# Tuning a minibinder against FtsE, variant by variant

The target is the bacterial cell division ATP-binding protein FtsE.

Target sequence: MFHVSKSYVAGTYALRDVSLEFRRGEFVFLTGASGAGKTSLLRLVFAAERPSEGQIVVLGRNASRLSPRSVPELRRRIGVVFQDFKLLARRTVEENVALALDVVATPRRVARTRVFEMLKQVGLQHRRYQSPLSLSGGEQQRVAIARALINEPEILLADEPTGNLDPDLTIEIMDLIADTATRGTTVIVATHDQTILGRYRKRTVRLENGRVIEDRAAPGSAP

Starting binder: MSEERRRALRELERLFAQLRREFGGELIIVIEVPSDNAADIRERIRSLRSLLREFRRRLRRRRR

The predicted pose of the binder on its target:
């Protein structure tokens, strides 16, 4: 049990008076300046922290009241992508993706095949035995996305997933994430990149000082 | 004001439980961090009741 996030959010969520609902299969941007509450909101959804007041329901569970035993079960249904990749440098690309697979008795050959096909989808099958340290930032992020998706999560949370990438790689990564939503996964992307927000034109929730100041529907969706 | 807020919060909690039972598979994430202000909480209650009515209408249409 590791509490690194506690030291960065010690004693406070930077959220107040927030009322949001997301439907299955939605793609939603979460935007706002640094410190506006985006990461805190994602941590609540991931059940990494509990609200001091209020309630959070995720995948039919009241996440504000989950026992410590129930939290890992919820988290297995949620994929997470971070700006800083969080890859294990002492493991190969293949091994990093495989860590996310269900640890229940998957035959090794079946697991290897699933990982290879996922790496192929993100364009890294030729790098599967290399260390993440030999990869570019864009390649490292594609590994992190593969890891987040290999268990076919119901929710994908991405916290500034392109913040370390150049413009061309940003488009490639965002196209990969958006394709996940077309297959029915609920996707929340935290970003402040106006080019992304303009290009993908999805529902956008803007935070300021821990409050929702705008919740704009995707263009062309019916009210 | 404090009692008014507490009453509103109890109603919000009850409606929240109802939404979870009825919306189960459609509302994958719901977040409610309440206001300090009972009027804001009552406005949220009205919004959730509207959403519940919308969902119920969709269920009736699917039975045709």
């Amino acid at each position: 049990m590791f509490h690194v996030s506690k030291s960065y959010v010690a004693g406070t969520y930077a959220l107040r008076d927030v009322s949001l609902e997301f439907r299955r299969g939605e793609f939603v941007f979460l935007t706002g300046a640094s410190g506006a509450g985006k990461t805190s909101l994602l941590r609540l959804v991931f059940a990494a922290e509990r609200p001091s007041e209020g309630q959070i329901v995720v995948l039919g569970r009241n996440a504000s009241r989950l026992s410590p035993r129930s939290v890992p079960e919820l988290r297995r249904r949620i994929g997470v992508v971070f700006q800083d990749f969080k890859l294990l440098a002492r493991r190969t690309v293949e091994e990093n993706v495989a860590l996310a697979l269900d640890v229940v008795a998957t035959p090794r050959r079946v697991a290897r095949t699933r990982v290879f096909e996922m790496l192929k989808q993100v364009g890294l099958q030729h790098r599967r035995y290399q260390s993440p340290l030999s990869l570019s930032g864009g390649e490292q992020q594609r590994v992190a996305i593969a890891r987040a998706l290999i268990n076919e999560p119901e929710i994908l949370l991405a916290d500034e997933p392109t913040g370390n990438l150049d413009p061309d790689l940003t488009i490639e990564i965002m196209d990969l994430i958006a394709d996940t939503a077309t297959r029915g996964t609920t996707v929340i992307v935290a970003t402040h990149d106006q080019t992304i927000l303009g290009r993908y034109r999805k529902r956008t929730v803007r935070l300021e000082n821990g409050r929702v100041i705008e919740d704009r529907a995707a263009p062309g969706s019916a009210p | 004001m404090s009692e008014e807020r507490r009453r509103a919060l109890r109603e919000l909690e009850r409606l929240f439980a109802q939404l979870r039972r009825e919306f189960g598979g459609e509302l994958i994430i719901v977040i409610e961090v309440p206001s300090d202000n009972a009027a804001d909480i009552r406005e949220r209650i009205r919004s959730l009741r509207s959403l519940l009515r919308e969902f119920r209408r969709r269920l009736r249409r699917r039975r045709r």

All structures and outcomes here come from computation, and none has been measured in the lab.

## 1. I28P

Binder I28 sits in the loop leading into the binder's strand. It makes backbone hydrogen bonds with target F22 and L59 and rests against target R23, R24, L59, I155 and T186.

The change is a predicted gain and becomes the working design. Proline keeps most of the packing and the bond to L59 but, lacking an amide hydrogen, gives up the bond to F22. Binder L27 now reaches target R23, and binder I29 reaches target I188. The rigid ring may hold the loop in a shape that fits.

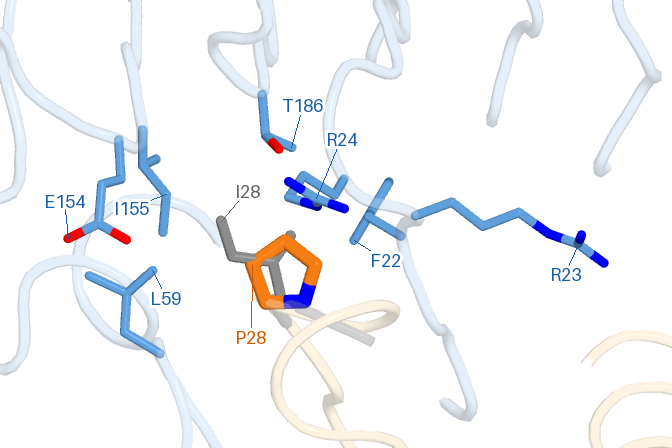
I28P near target F22, R23, R24, L59, I155 and T186, with the old side chain gray, the new one orange and target residues blue. The close-ups each come from a single predicted structure, whose polar contacts are dashed; the discussion ignores those that don't recur across predictions.

## 2. L27W/P34Y

These binder loop residues flank the strand: L27 lies against target E21 and R23, and P34 against target E53.

The pair is predicted to be very damaging, and no reliable binding pose emerges. Large aromatics may crowd the ends of the strand, though either change could be responsible.

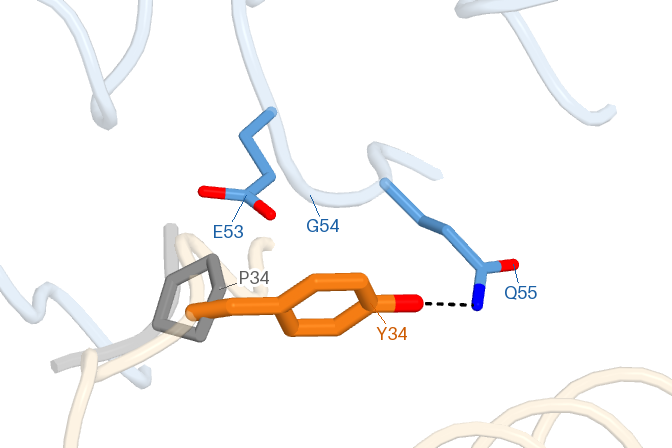
P34Y beside target E53, G54 and Q55.

## 3. L27H

This variant changes only the binder's loop leucine, which leans on target E21 and R23.

It comes out behind in the prediction. Histidine keeps both contacts and adds target F22, but binder E54 loses its salt bridge to target R23 and binder R20 leaves target G60. Leucine may suit the nonpolar stems of E21 and R23 better than a polar ring does.

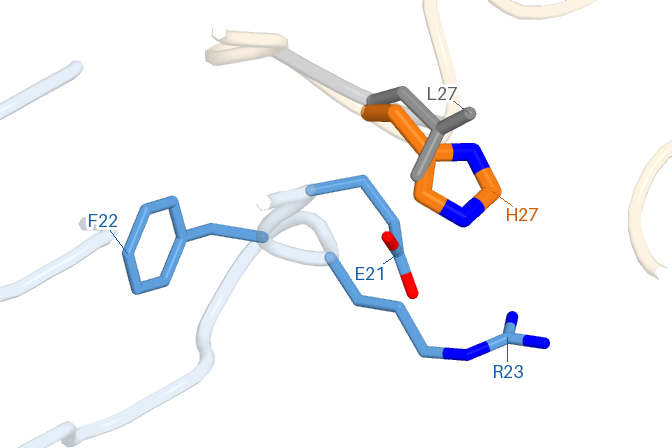
L27H with target E21, F22 and R23.

## 4. G25Y/R58D

Binder G25, at the end of the first helix, only grazes target R24. Binder R58, on the second helix, sits near the like-charged target R23.

The result is a large predicted loss, with no dependable pose. Aspartate looks like a natural partner for R23, but it forms helices poorly, and tyrosine adds considerable bulk. Their effects cannot be separated here.

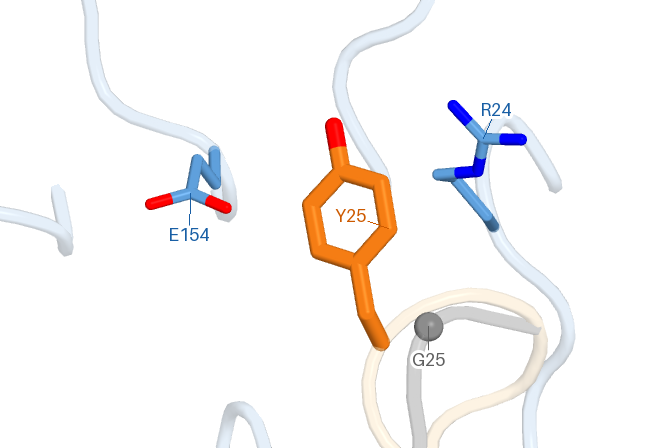
G25Y near target R24 and E154, with the variant overlaid on the earlier design's pose.

## 5. L51R

On the binder's second helix, L51 rests against target E21.

Arginine is predicted to be tolerated, with no real gain, so leucine stays. R51 forms a salt bridge with E21, and binder E13 and R44 gain bridges to target R65 and D17. However, binder E54 loses its bridge to target R23. The new charge pairs may simply offset what is given up.

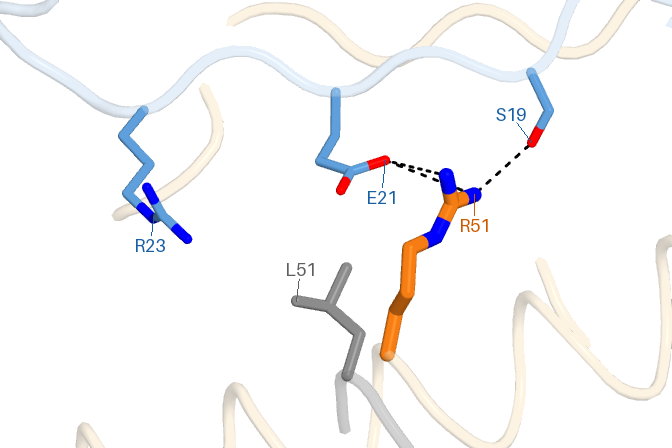
L51R alongside target S19, E21 and R23.

## 6. L27N/R58V

Both binder positions face target R23: L27 packs against it and target E21, while R58 brings a positive charge close to it.

This variant falls far behind in the prediction and has no trustworthy pose. Asparagine offers less nonpolar surface than leucine, and valine is a weak helix former, so either could contribute.

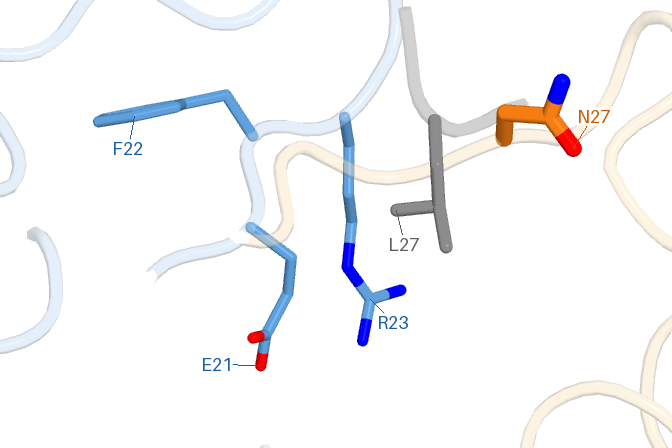
L27N near target E21, F22 and R23, with the variant superimposed on the earlier design's pose.

## 7. R44H/S47R

Binder R44, on the second helix, packs against and hydrogen-bonds to target S19 and forms a salt bridge with target E21. Binder S47, a turn further along, has no consistent contact.

Together the changes are predicted to boost binding, and both enter the working design. R47 takes over the E21 bridge and hydrogen-bonds to S19, including its backbone, despite sitting near target R203. H44 hydrogen-bonds to target D17 and lies across D17, V18 and S19. The pair probably covers this polar strand more fully than one arginine could.

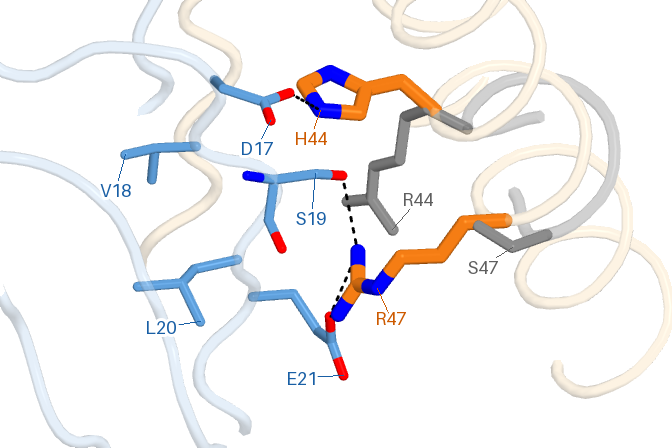
R44H/S47R over the target stretch from D17 to E21.

## 8. R5K/S35A

Binder R5, early in the first helix, forms a salt bridge with target E53. Binder S35, in the loop after the strand, touches target D17.

These conservative changes are predicted to diminish binding sharply. Lysine still pairs with E53, while alanine hardly reaches D17. Binder R47 turns toward D17, losing its bridge to target E21 and its bond to the target's S19 backbone. That shift may explain the cost, but it cannot be assigned to either change.

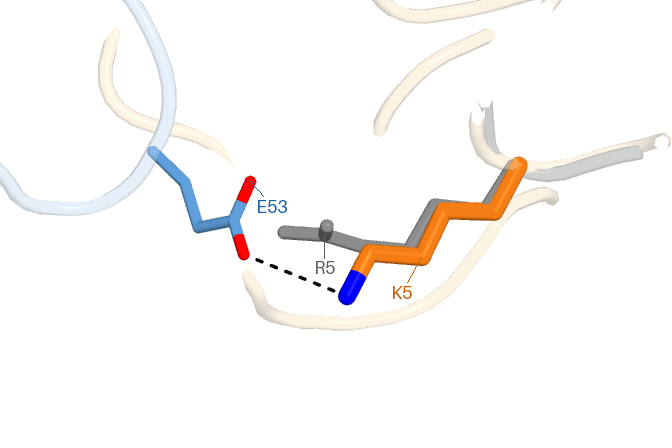
R5K and target E53, with the old binder overlaid on the new pose.

## 9. F16A/E32Y

Binder F16, on the first helix, covers target Q55, I56 and V57. Binder E32, in the strand, hydrogen-bonds to target S19 and pairs its backbone with target Q55.

The predicted loss is large. Y32 keeps the backbone pairing and trades the S19 hydrogen bond for one to target E21, while A16 merely brushes Q55. Removing the phenyl ring's packing is a plausible cause, although tyrosine may also interfere, since binder R47 stops packing against S19.

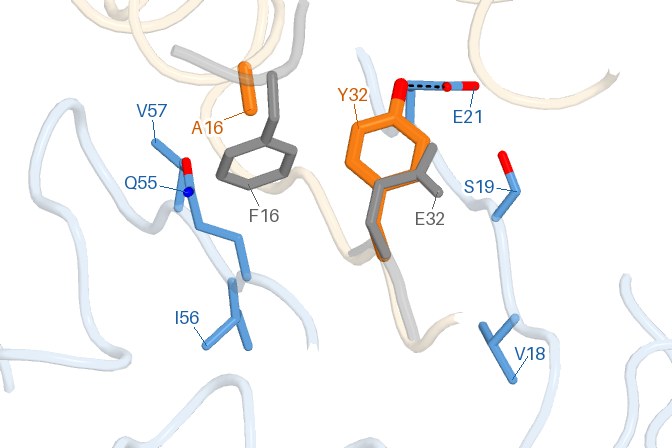
F16A/E32Y with target S19, E21, Q55, I56 and V57.

## 10. H44Q/R47F

On the binder's second helix, H44 hydrogen-bonds to target D17, while R47 bonds to target S19 and pairs with target E21.

Replacing both is predicted to be severely damaging, and the binder has no convincing pose. Phenylalanine can supply neither arginine's charge nor its hydrogen bonds, which suggests a poor match to this polar patch. Glutamine's share is unknown.

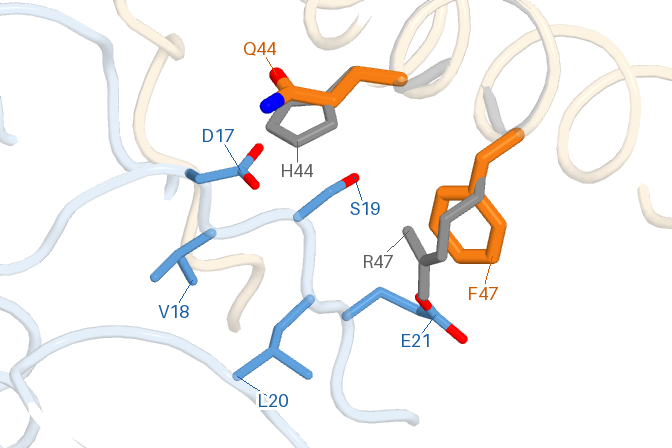
H44Q/R47F near target D17, S19 and E21, with the variant placed on the earlier design's pose.

## 11. G25E/S35G

In the current working design, binder G25 ends the first helix with a backbone hydrogen bond to target R24, and binder S35 touches target D17 from its loop.

This pair comes out ahead in the prediction and is carried forward. Both new residues make only glancing contact with those partners, while binder D40 now packs against D17. The contacts do not explain the gain well. Glycine might let the loop settle differently, and glutamate might benefit from the nearby positive charge.

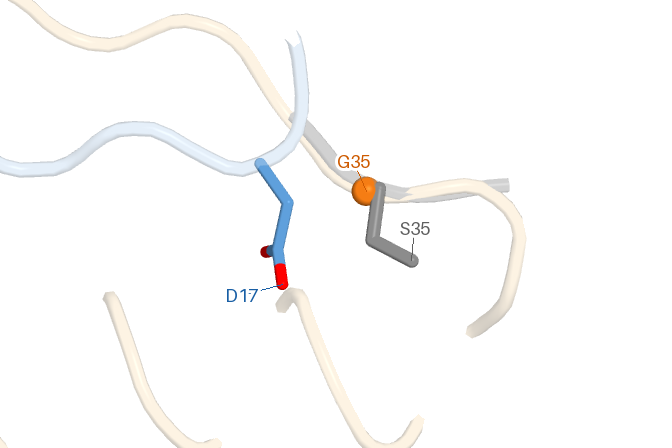
S35G next to target D17.

## 12. E26D/R47L

Binder E26, at the tip of the first helix, makes a backbone hydrogen bond with target R24. Binder R47 engages target S19 and E21 from the second helix.

The variant is a predicted loss. D26 only skims target R23 and R24, and L47 scarcely touches S19. Binder E25 picks up a backbone bond to R24 and binder P28 gains packing, apparently too little to compensate. Losing arginine's polar contacts is a likely cost, though E26D may contribute.

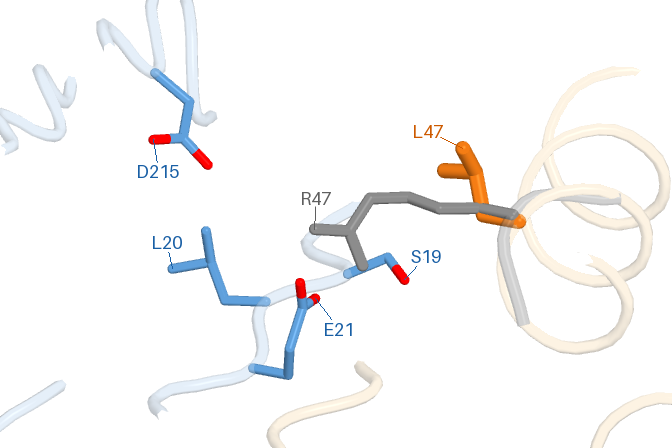
R47L with target S19, L20, E21 and D215.

## 13. E43R

Binder E43 sits on the second helix without a lasting target contact.

The charge reversal is predicted to be neutral and is not kept. R43 forms a salt bridge with target D17, but binder D36 loses one with target R16. One bridge seems to have been traded for another.

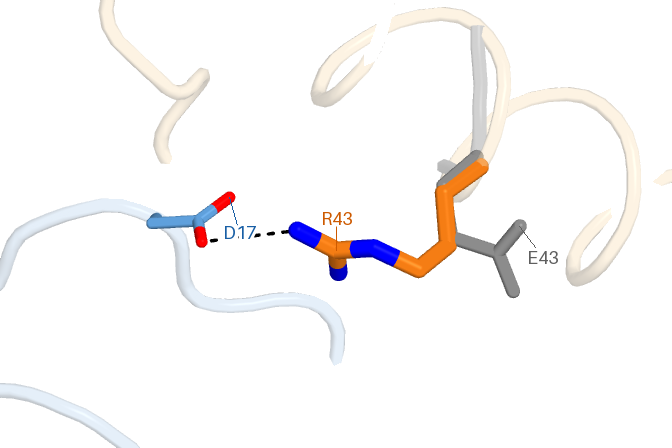
E43R and target D17.

## 14. R20I

From the binder's first helix, R20 lies along target V57, G60 and N62.

Isoleucine comes out about level in the prediction, so the working design keeps arginine. I20 touches only V57, and binder F16 loses target I56, while binder E25, P28 and P34 gain contacts. Packing on V57 may be enough here, without any need for charge.

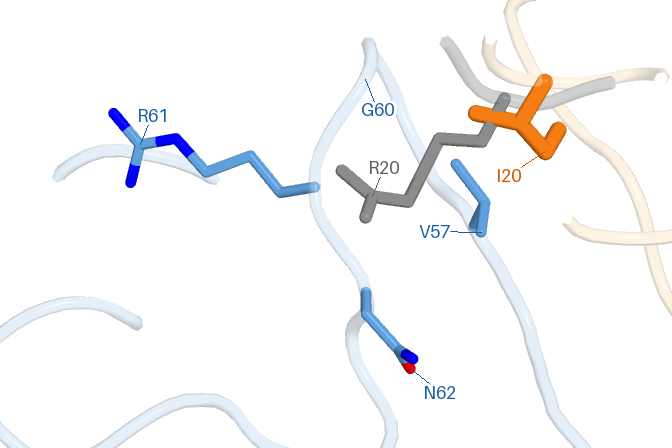
R20I near target V57, G60, R61 and N62.

## 15. I29L

Binder I29, in the strand, pairs its backbone with target F22 and packs against target F22, V45 and I155.

Leucine is predicted to diminish binding greatly. It keeps the backbone bond and the F22 and V45 contacts, but touches target I56 instead of I155. Isoleucine's beta-branched shape probably fits this hydrophobic site better, and it also favors a strand conformation.

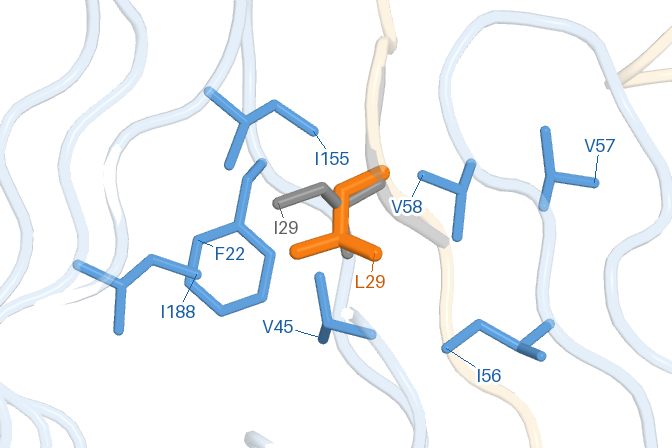
I29L among target F22, V45, I56, I155 and I188.

## 16. R5Q

This variant changes only binder R5, the first-helix arginine that pairs with target E53.

It lands well behind the working design in the prediction. Glutamine finds no stable partner, and binder P34, D36 and D40 lose their contacts with target E53, R16 and D17, respectively. Arginine may anchor this whole end of the interface. Lysine kept the bridge in variant 8 yet fared badly alongside S35A, so charge alone may not suffice.

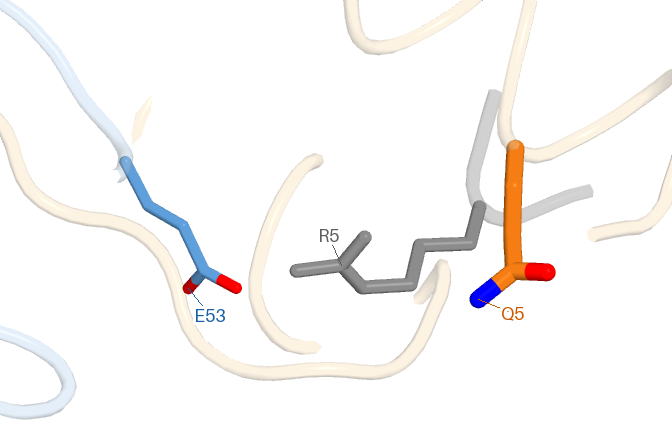
R5Q beside target E53.

## 17. R20I/R58E

Binder R20 rests on target V57, G60 and N62 from the first helix, while binder R58 sits near target R23 on the second.

The combination is predicted to be highly damaging and yields no reliable pose. Because R20I alone was tolerated, suspicion falls on R58E or its interplay with I20. The contacts do not show why relieving an apparent repulsion would hurt.

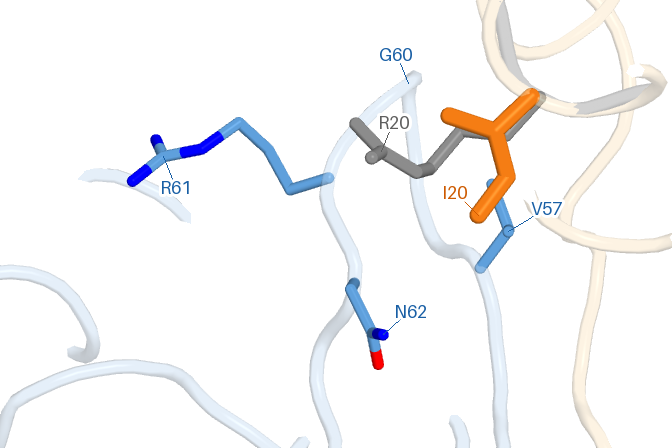
R20I near target V57, G60 and N62, with the variant overlaid on the earlier design's pose.

## The best design and what FtsE wants

The best design is variant 11, carrying G25E/I28P/S35G/R44H/S47R. It comes out far ahead of the starting binder in the prediction, with a confidently modelled interface.

Final binder: MSEERRRALRELERLFAQLRREFGEELPIVIEVPGDNAADIREHIRRLRSLLREFRRRLRRRRR

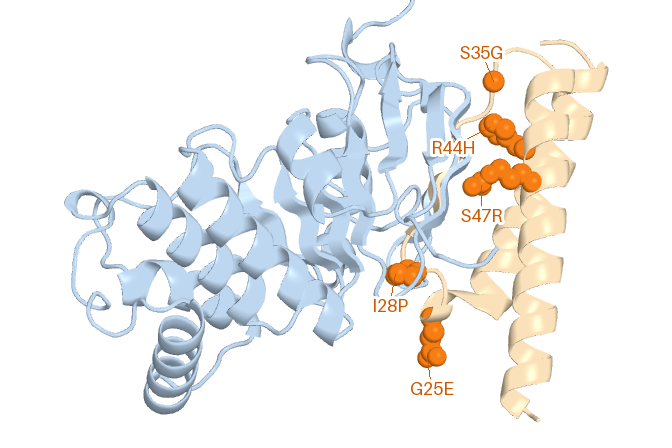
The whole final complex, with the target pale blue, the binder pale orange and side chains that differ from the start as orange spheres.

The predictions favor a binder strand, residues 29 to 33, that pairs its backbone with target D17 to F22 on one side and target Q55 and V57 on the other. Binder I29 and I31 supply the hydrophobic packing, and at 29 even leucine is a large predicted loss. Just before the strand, the predictions prefer proline at 28 and leucine at 27.

On the binder's first helix, they favor arginine at 5 facing target E53 and, less certainly, a large hydrophobic ring at 16 over target Q55 to V57. Position 20 accepts arginine or isoleucine. On the second helix, they favor H44 with R47, offering hydrogen bonds and positive charge to target D17, S19 and E21. Binder E25 and G35 help as a pair, for unclear reasons.

Extra salt bridges from binder 43 or 51 bring no predicted gain. The predictions argue against polar or bulky replacements at 27, nonpolar ones at 47, and a neutral residue at 5. They also suggest leaving binder R58 in place despite the nearby target R23: every variant that replaced it lost a reliable pose, although each carried a second change.